The target was a DUF3558 domain-containing protein from Nocardia.

Target sequence: MVATSLIACGANNNEMPRSPVTLWNPCTEISDDVLQSVGLRPATEDSGITRPLHSRQEICRWDAPRYAYTVTVYSTAETVTETELEPTLVEFQDVTLAERAGRQFRIAGDSKPFGCNVVFAAEQGGFQIRVFIDPSLVERENPCQRLDLVSRSIVPILPR

Starting minibinder: MDDLEDLYEDLEDLYEDVEERIDELDLEELSEFAERFEDRAHEFFERLSSDYDGDDPRAQALKYQLNRYRNNLYEYIQDYRFSDDDD

This is the structural model for those sequences.
């Protein structure tokens, strides 16, 4: 049988996960040249937590010199709709970054002058980019402006 | 410096305890841990800003590592939030 065999065989129906192909991995897919172009030090690469027990996501983050800002890219099966239902995420607004529509937001309780987030829809689910500004700096950069700047080079490489 | 390092070591111990026990903690316990961590981290940053030169390389190295711990705690909590909607 045609499609049934492919569905069973192609799905590897033996109870495999919803997403048998691994999520897009920002640590391996974002080149050093891209990182440097947005002021990040590739040597500071950190894949984040080692034991994500509750969700499937791939995370990578990097720091600017002297920890002036940190950029984290999240690759997840969570849709934008699911993200918008999280009660701790607030102040969603439409943005367009590097010609890709996204939803900018803040985390309630987070020190708001220090962080800015955007989530983009994707076939796998979604991508989130977070910028966090060093809270000990006297001269404070607007994290959403920094997010706009780093997105110019990072967003074009995110899969659809 | 000794007092800043003492604060850092307390924070490092708290973080390492979370890491070792992450598969045993529920979201409420993890959140309480993160609040305790943030309270102690506030003390560290106040001491850093009041008592140390912003260019002191040892103080900067401790700040850098402490912020990595803070980011990881946030990500552990985020991991729970995306998968905890069983209701």
């Amino acid at each position: 049988m045609v499609a049934t065999s492919l569905i069973a065989c192609g799905a590897n129906n033996n109870e495999m996960p919803r997403s048998p192909v691994t999520l897009w991995n920002p640590c391996t897919e974002i080149s050093d040249d891209v990182l440097q172009s947005v002021g990040l030090r590739p040597a500071t690469e950190d894949s984040g937590i080692t034991r994500p027990l509750h969700s499937r996501q791939e995370i990578c983050r990097w720091d600017a010199p002297r920890y002036a800002y940190t950029v984290t890219v999240y690759s997840t099966a969570e849709t934008v709709t699911e993200t918008e239902l999280e009660p701790t995420l607030v102040e969603f607004q439409d943005v367009t970054l590097a010609e890709r529509a996204g939803r900018q937001f803040r985390i309630a309780g987070d020190s708001k002058p220090f962080g800015c987030n955007v989530v983009f829809a994707a076939e796998q689910g979604g991508f989130q980019i977070r910028v966090f500004i060093d809270p000990s700096l006297v001269e404070r950069e607007n994290p959403c402006q920094r997010l706009d700047l780093v997105s110019r080079s990072i967003v074009p490489i995110l899969p659809r | 410096m000794d007092d800043l390092e003492d604060l850092y070591e307390d924070l490092e111990d708290l973080y390492e305890d979370v890491e070792e026990r992450i598969d045993e903690l529920d979201l409420e316990e993890l959140s309480e841990f993160a609040e305790r961590f943030e309270d102690r981290a506030h003390e560290f940053f106040e001491r850093l800003s009041s008592d140390y030169d912003g260019d002191d390389p040892r103080a900067q190295a401790l700040k850098y590592q402490l912020n990595r711990y803070r980011n990881n705690l946030y990500e552990y909590i985020q991991d729970y939030r995306f998968s905890d909607d069983d209701d």

All structures and binding outcomes here were computed, and none was measured.

The first variant, p.Asp23Gln+p.Tyr76Val, was predicted to bind more weakly than the starting design, which remained the reference. Binder Asp23 had formed a salt bridge with target Arg51, and binder Tyr76 had rested against target Ile49. Removing the charge or the ring could have mattered, but the variant could not be placed reliably enough to tell.

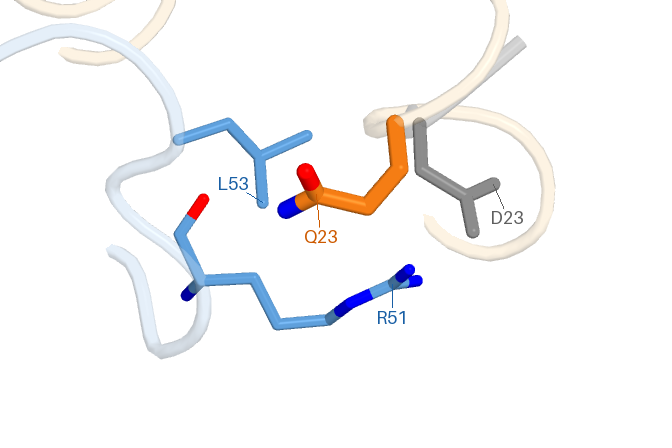
p.Asp23Gln overlaid on the earlier pose near target Arg51 and Leu53, with the old side chain gray, the new one orange and target residues blue. Dashes in these pictures mark polar contacts in a single prediction; the text goes by what most predictions agree on, which may be fewer bonds.

With p.Glu75Asp, in the binder's third helix, the modelled interaction got stronger. Glutamate had touched target Ile59 and paired with Arg61. Aspartate did both, and also met target Ile49 and hydrogen-bonded to target Tyr74, although binder Asn72 lost its bond to Arg61. The shorter side chain apparently fitted the same charge more snugly into this site. This became the reference.

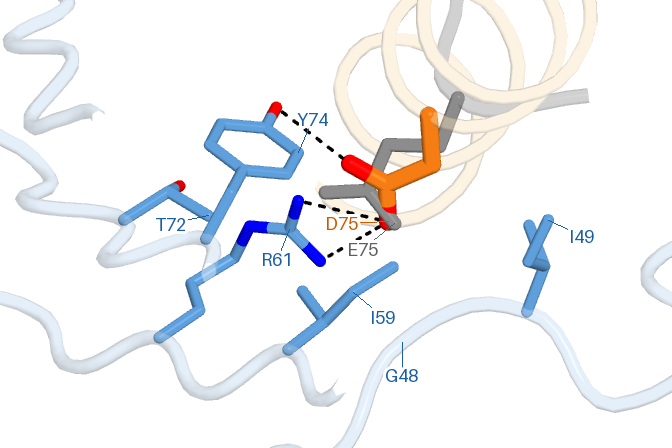
p.Glu75Asp among target Ile49, Ile59, Arg61 and Tyr74.

Next, p.Ile22Ala+p.His42Tyr was predicted to bind more tightly. In a binder loop, alanine gave up most of isoleucine's contact with target Leu53, and neighbouring Asp23 lost its salt bridge. In the second helix, tyrosine reached target Phe114, where histidine had made no lasting contact. That aromatic pairing was a plausible source of the gain, though it was not tested alone. Both changes were carried forward.

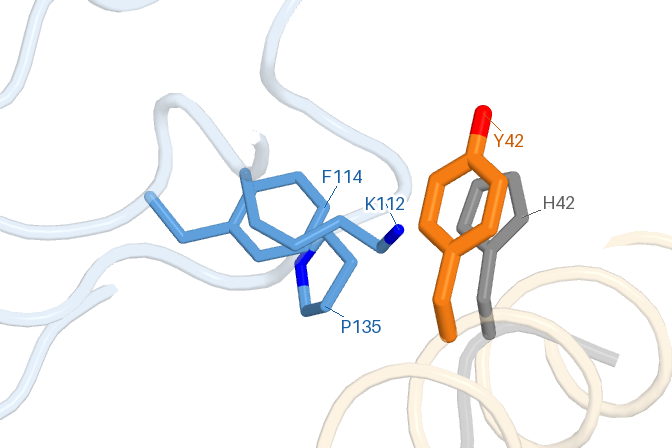
p.His42Tyr beside target Lys112, Phe114 and Pro135.

The variant p.Asp39Tyr+p.Asp75Val was predicted to bind much more weakly. Binder Asp39 had paired with target Lys112, whereas tyrosine found no stable partner. Valine at 75 lay against target Tyr74 but lacked aspartate's salt bridge to Arg61 and its hydrogen bonds to Tyr74 and the Ile49 backbone. The binder also shifted. Stripping acids from opposite basic residues probably explained the drop, in unknown shares.

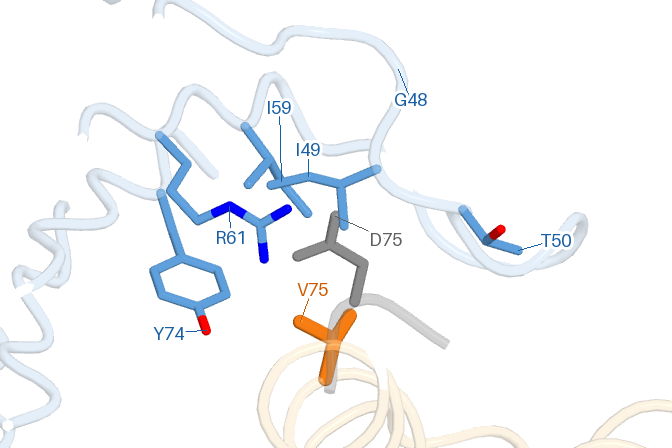
p.Asp75Val with target Ile49, Ile59, Arg61 and Tyr74.

For p.Ser49Ala+p.Arg70Glu, the modelled interaction got weaker. Binder residue 49 only grazed target Ser136 in either form, and glutamate at 70 lay against target Phe132 as arginine had. The binder's Tyr74, however, lost its own contact with Phe132. The charge reversal may have unsettled that patch, but the contacts gave no firm explanation.

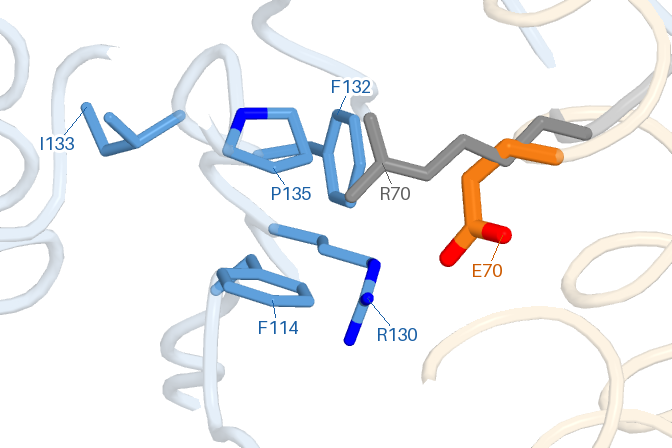
p.Arg70Glu near target Arg130, Phe132, Ile133 and Pro135.

The single change p.Tyr64Val also weakened the predicted binding. This third-helix tyrosine had leaned on target Tyr67, while valine made no steady contact, and adjacent binder Lys63 lost its hydrogen bond to the backbone of target Arg66. A small branched side chain seemed unable to stand in for the ring.

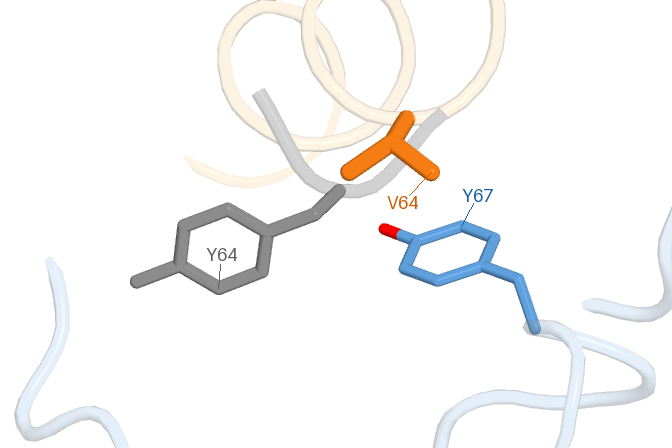
p.Tyr64Val opposite target Tyr67.

With p.Tyr42Ser+p.Arg70Tyr, the binder was predicted to bind more weakly. Serine at 42 no longer reached target Phe114. Tyrosine at 70 kept the contact with target Phe132, but binder Tyr74 again came away from that residue. The result fitted a need for bulk at 42, a preference for arginine at 70, or both.

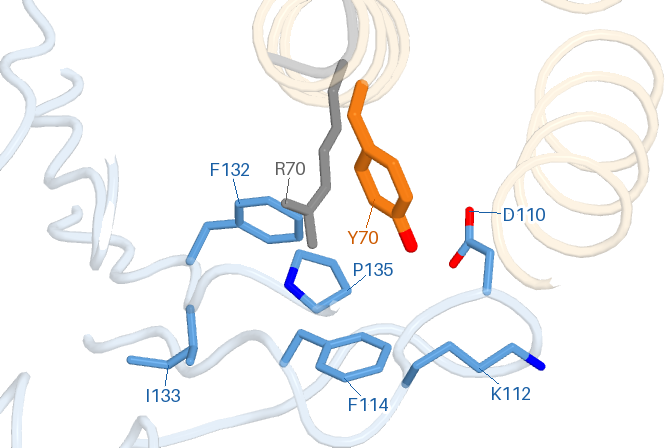
p.Arg70Tyr near target Phe114, Phe132, Ile133 and Pro135.

The modelled interaction got weaker with p.Lys63Phe+p.Tyr76Arg. Binder Lys63 had paired with target Asp134, touched Tyr67 and bonded to the Arg66 backbone; phenylalanine instead lay against target Phe132, Asp134 and Pro135. Arginine at 76 exchanged tyrosine's contact with target Ile49 for a hydrogen bond to the Arg51 backbone. Each new side chain found partners, but these seemingly did not make up for what was lost.

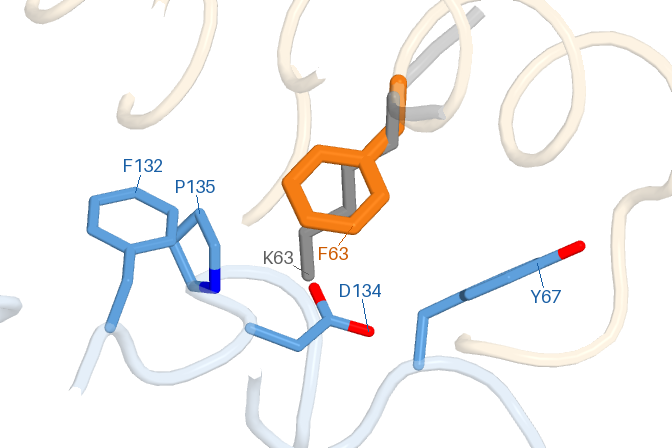
p.Lys63Phe with target Tyr67, Phe132, Asp134 and Pro135, the old binder overlaid on the new pose.

Then came p.Glu46Asn+p.Gly54Glu, which was predicted to bind much more tightly. In the second helix, asparagine met target Ser136, where glutamate had had no steady partner, and binder Phe45 settled against target Asp134. In the following loop, glutamate lay along target Arg66, which glycine had only brushed. Removing an acid near Asp134 and adding one near Arg66 may both have improved the electrostatics, although Glu54 showed no salt bridge. This variant became the reference.

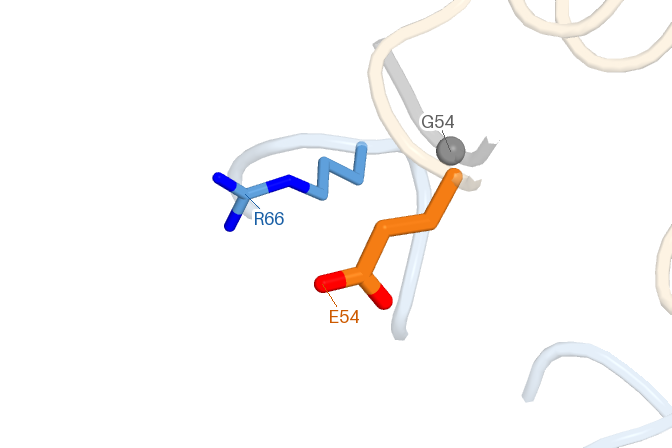
p.Gly54Glu beside target Arg66.

Against it, p.Gln60Phe+p.Tyr64His made the modelled interaction far weaker. Binder Gln60 and Tyr64 had rested on target Arg66 and Tyr67, respectively, so both changes fell opposite the same target loop. No trustworthy pose emerged, leaving the new contacts and the cause unknown.

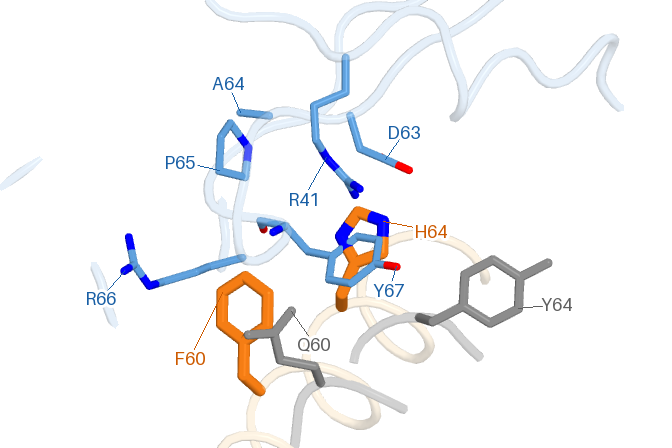
p.Gln60Phe and p.Tyr64His overlaid on the earlier pose near target Pro65, Arg66 and Tyr67.

The variant p.Tyr42Ile+p.Arg81His was predicted to bind more weakly. Isoleucine preserved tyrosine's contacts with target Phe114 and Pro135. Late in the third helix, binder Arg81 had paired with target Glu78, bonded to Gln128 and touched Glu86 and Leu89, whereas histidine merely skimmed Glu86. The larger contact loss was therefore at 81, but the pose moved too, and either change could have contributed.

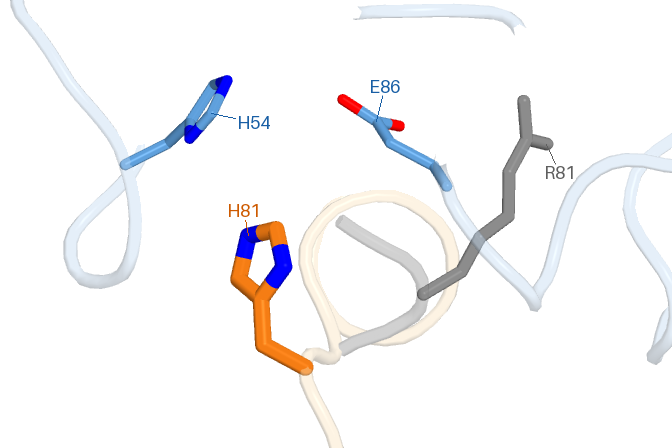
p.Arg81His near target His54 and Glu86, the old binder overlaid on the new pose.

Predicted binding fell sharply with p.Asn67Ile+p.Asn71Tyr. Binder Asn67 had been only lightly in touch with target Tyr67, and isoleucine made no lasting contact. Tyrosine at 71 kept asparagine's contacts with target Arg61 and Thr70 and added Phe132. Elsewhere, binder Phe45, Asn46 and Glu54 lost their recently gained contacts, suggesting a disturbance that spread beyond the changed sites.

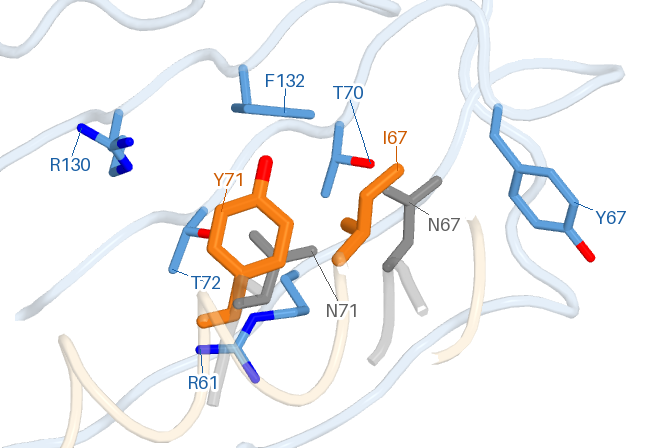
p.Asn67Ile and p.Asn71Tyr with target Arg61, Tyr67, Thr70 and Phe132.

For p.Ala41Tyr+p.Tyr74Phe, the modelled interaction got much weaker. Tyrosine at 41 pressed against target Pro135, which alanine had scarcely reached, while binder Arg70 lost that contact, and Asn46 and Glu54 lost theirs. Phenylalanine at 74 still lay against target Ile107, Arg130 and Phe132 but could not hydrogen-bond to Asp110. Crowding at 41 and the missing hydroxyl were both possible causes.

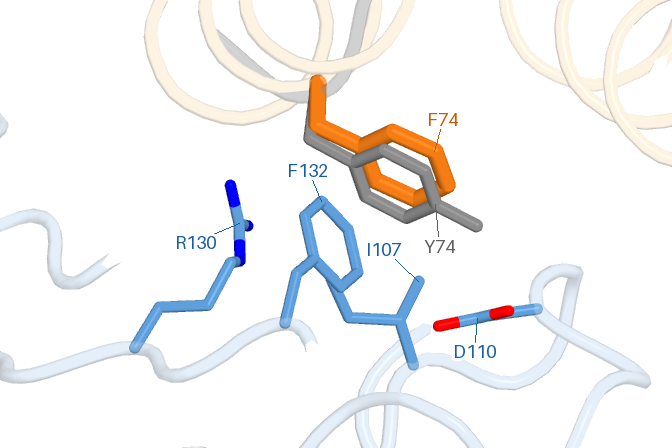
p.Tyr74Phe among target Ile107, Asp110, Arg130 and Phe132.

With p.Tyr64Phe+p.Phe82Tyr, predicted binding was essentially unchanged, and the reference stayed. Phenylalanine at 64 still met target Tyr67, suggesting that the ring mattered more than its hydroxyl. Tyrosine at 82 kept the contacts with target Ser55, Gln57, Thr76 and Glu78, and its added hydrogen bond to Thr76 brought no evident net gain.

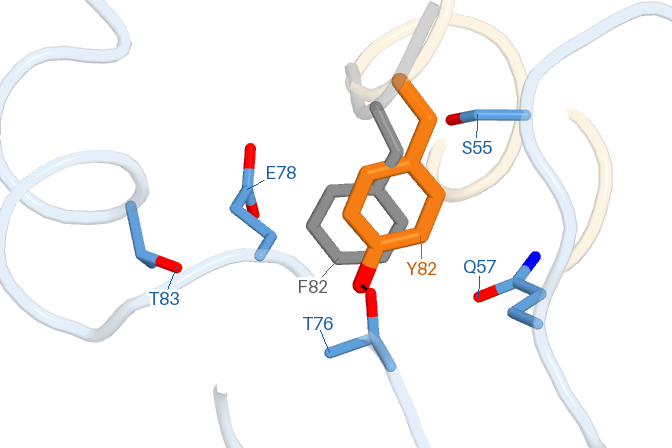
p.Phe82Tyr with target Ser55, Gln57, Thr76 and Glu78.

The modelled interaction also held level with p.Asn71Tyr+p.Arg81Val, which was not carried forward. Tyrosine at 71 again added target Phe132, this time also hydrogen-bonding to target Asp63 and Thr70. Valine at 81 kept only the contact with target Leu89, and binder Tyr74 lost its bond to Asp110. Gains may have offset losses. Evidently Tyr71 could be accommodated, which cast suspicion on Ile67, or its combination with Tyr71, in the earlier drop.

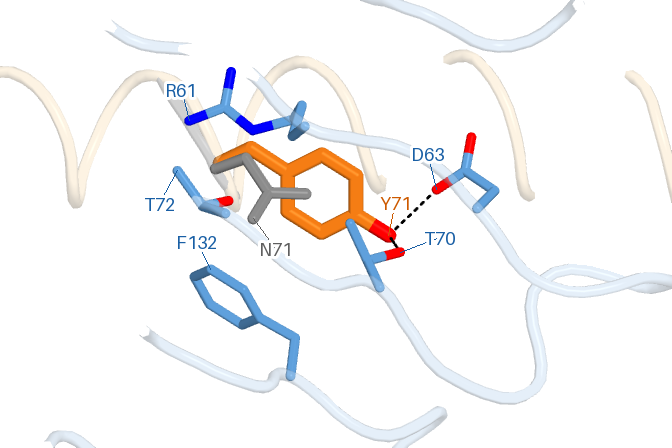
p.Asn71Tyr with target Arg61, Asp63, Thr70 and Phe132.

The best design overall combined p.Ile22Ala+p.His42Tyr+p.Glu46Asn+p.Gly54Glu+p.Glu75Asp. It had a confidently modelled interface and was predicted to bind much more tightly than the starting design.

Final sequence: MDDLEDLYEDLEDLYEDVEERADELDLEELSEFAERFEDRAYEFFNRLSSDYDEDDPRAQALKYQLNRYRNNLYDYIQDYRFSDDDD

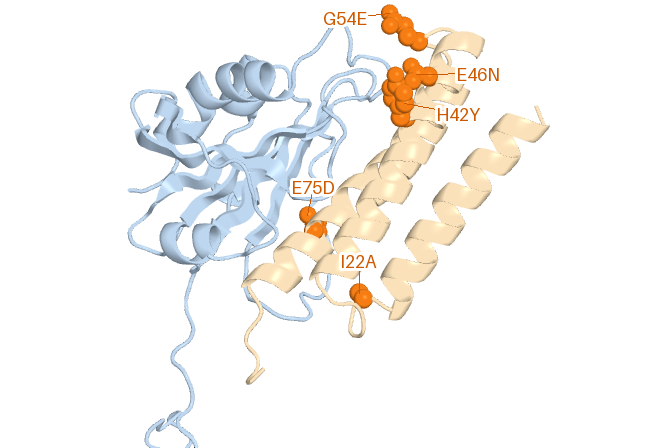
The final complex, with the target pale blue, the binder pale orange and side chains that differ from the start as orange spheres.

For this target, the predictions favored an interface carried by the binder's third helix. The clearest preferences, from single changes, were for a short acid at 75, facing target Arg61 and Tyr74, and for tyrosine over valine at 64, against target Tyr67, where phenylalanine also seemed acceptable. Binder Asp79 was never varied, but it was held closely by target residues 52 to 55.

Paired changes gave less certain support for a bulky residue at binder position 42 against target Phe114, neutral asparagine at 46 and glutamate at 54 beside target Arg66. They also favored keeping binder Asp39 and Lys63 opposite their charged partners, along with Gln60, Asn67, Arg70, Tyr74 and Tyr76. Either phenylalanine or tyrosine suited 82, and Arg81 was replaced without predicted loss only alongside Tyr71.

On these predictions, the things to avoid were trading salt-bridging residues for hydrophobic ones without compensation, replacing the rings at 42 and 64 with small side chains, and assuming that more bulk or an extra contact would help.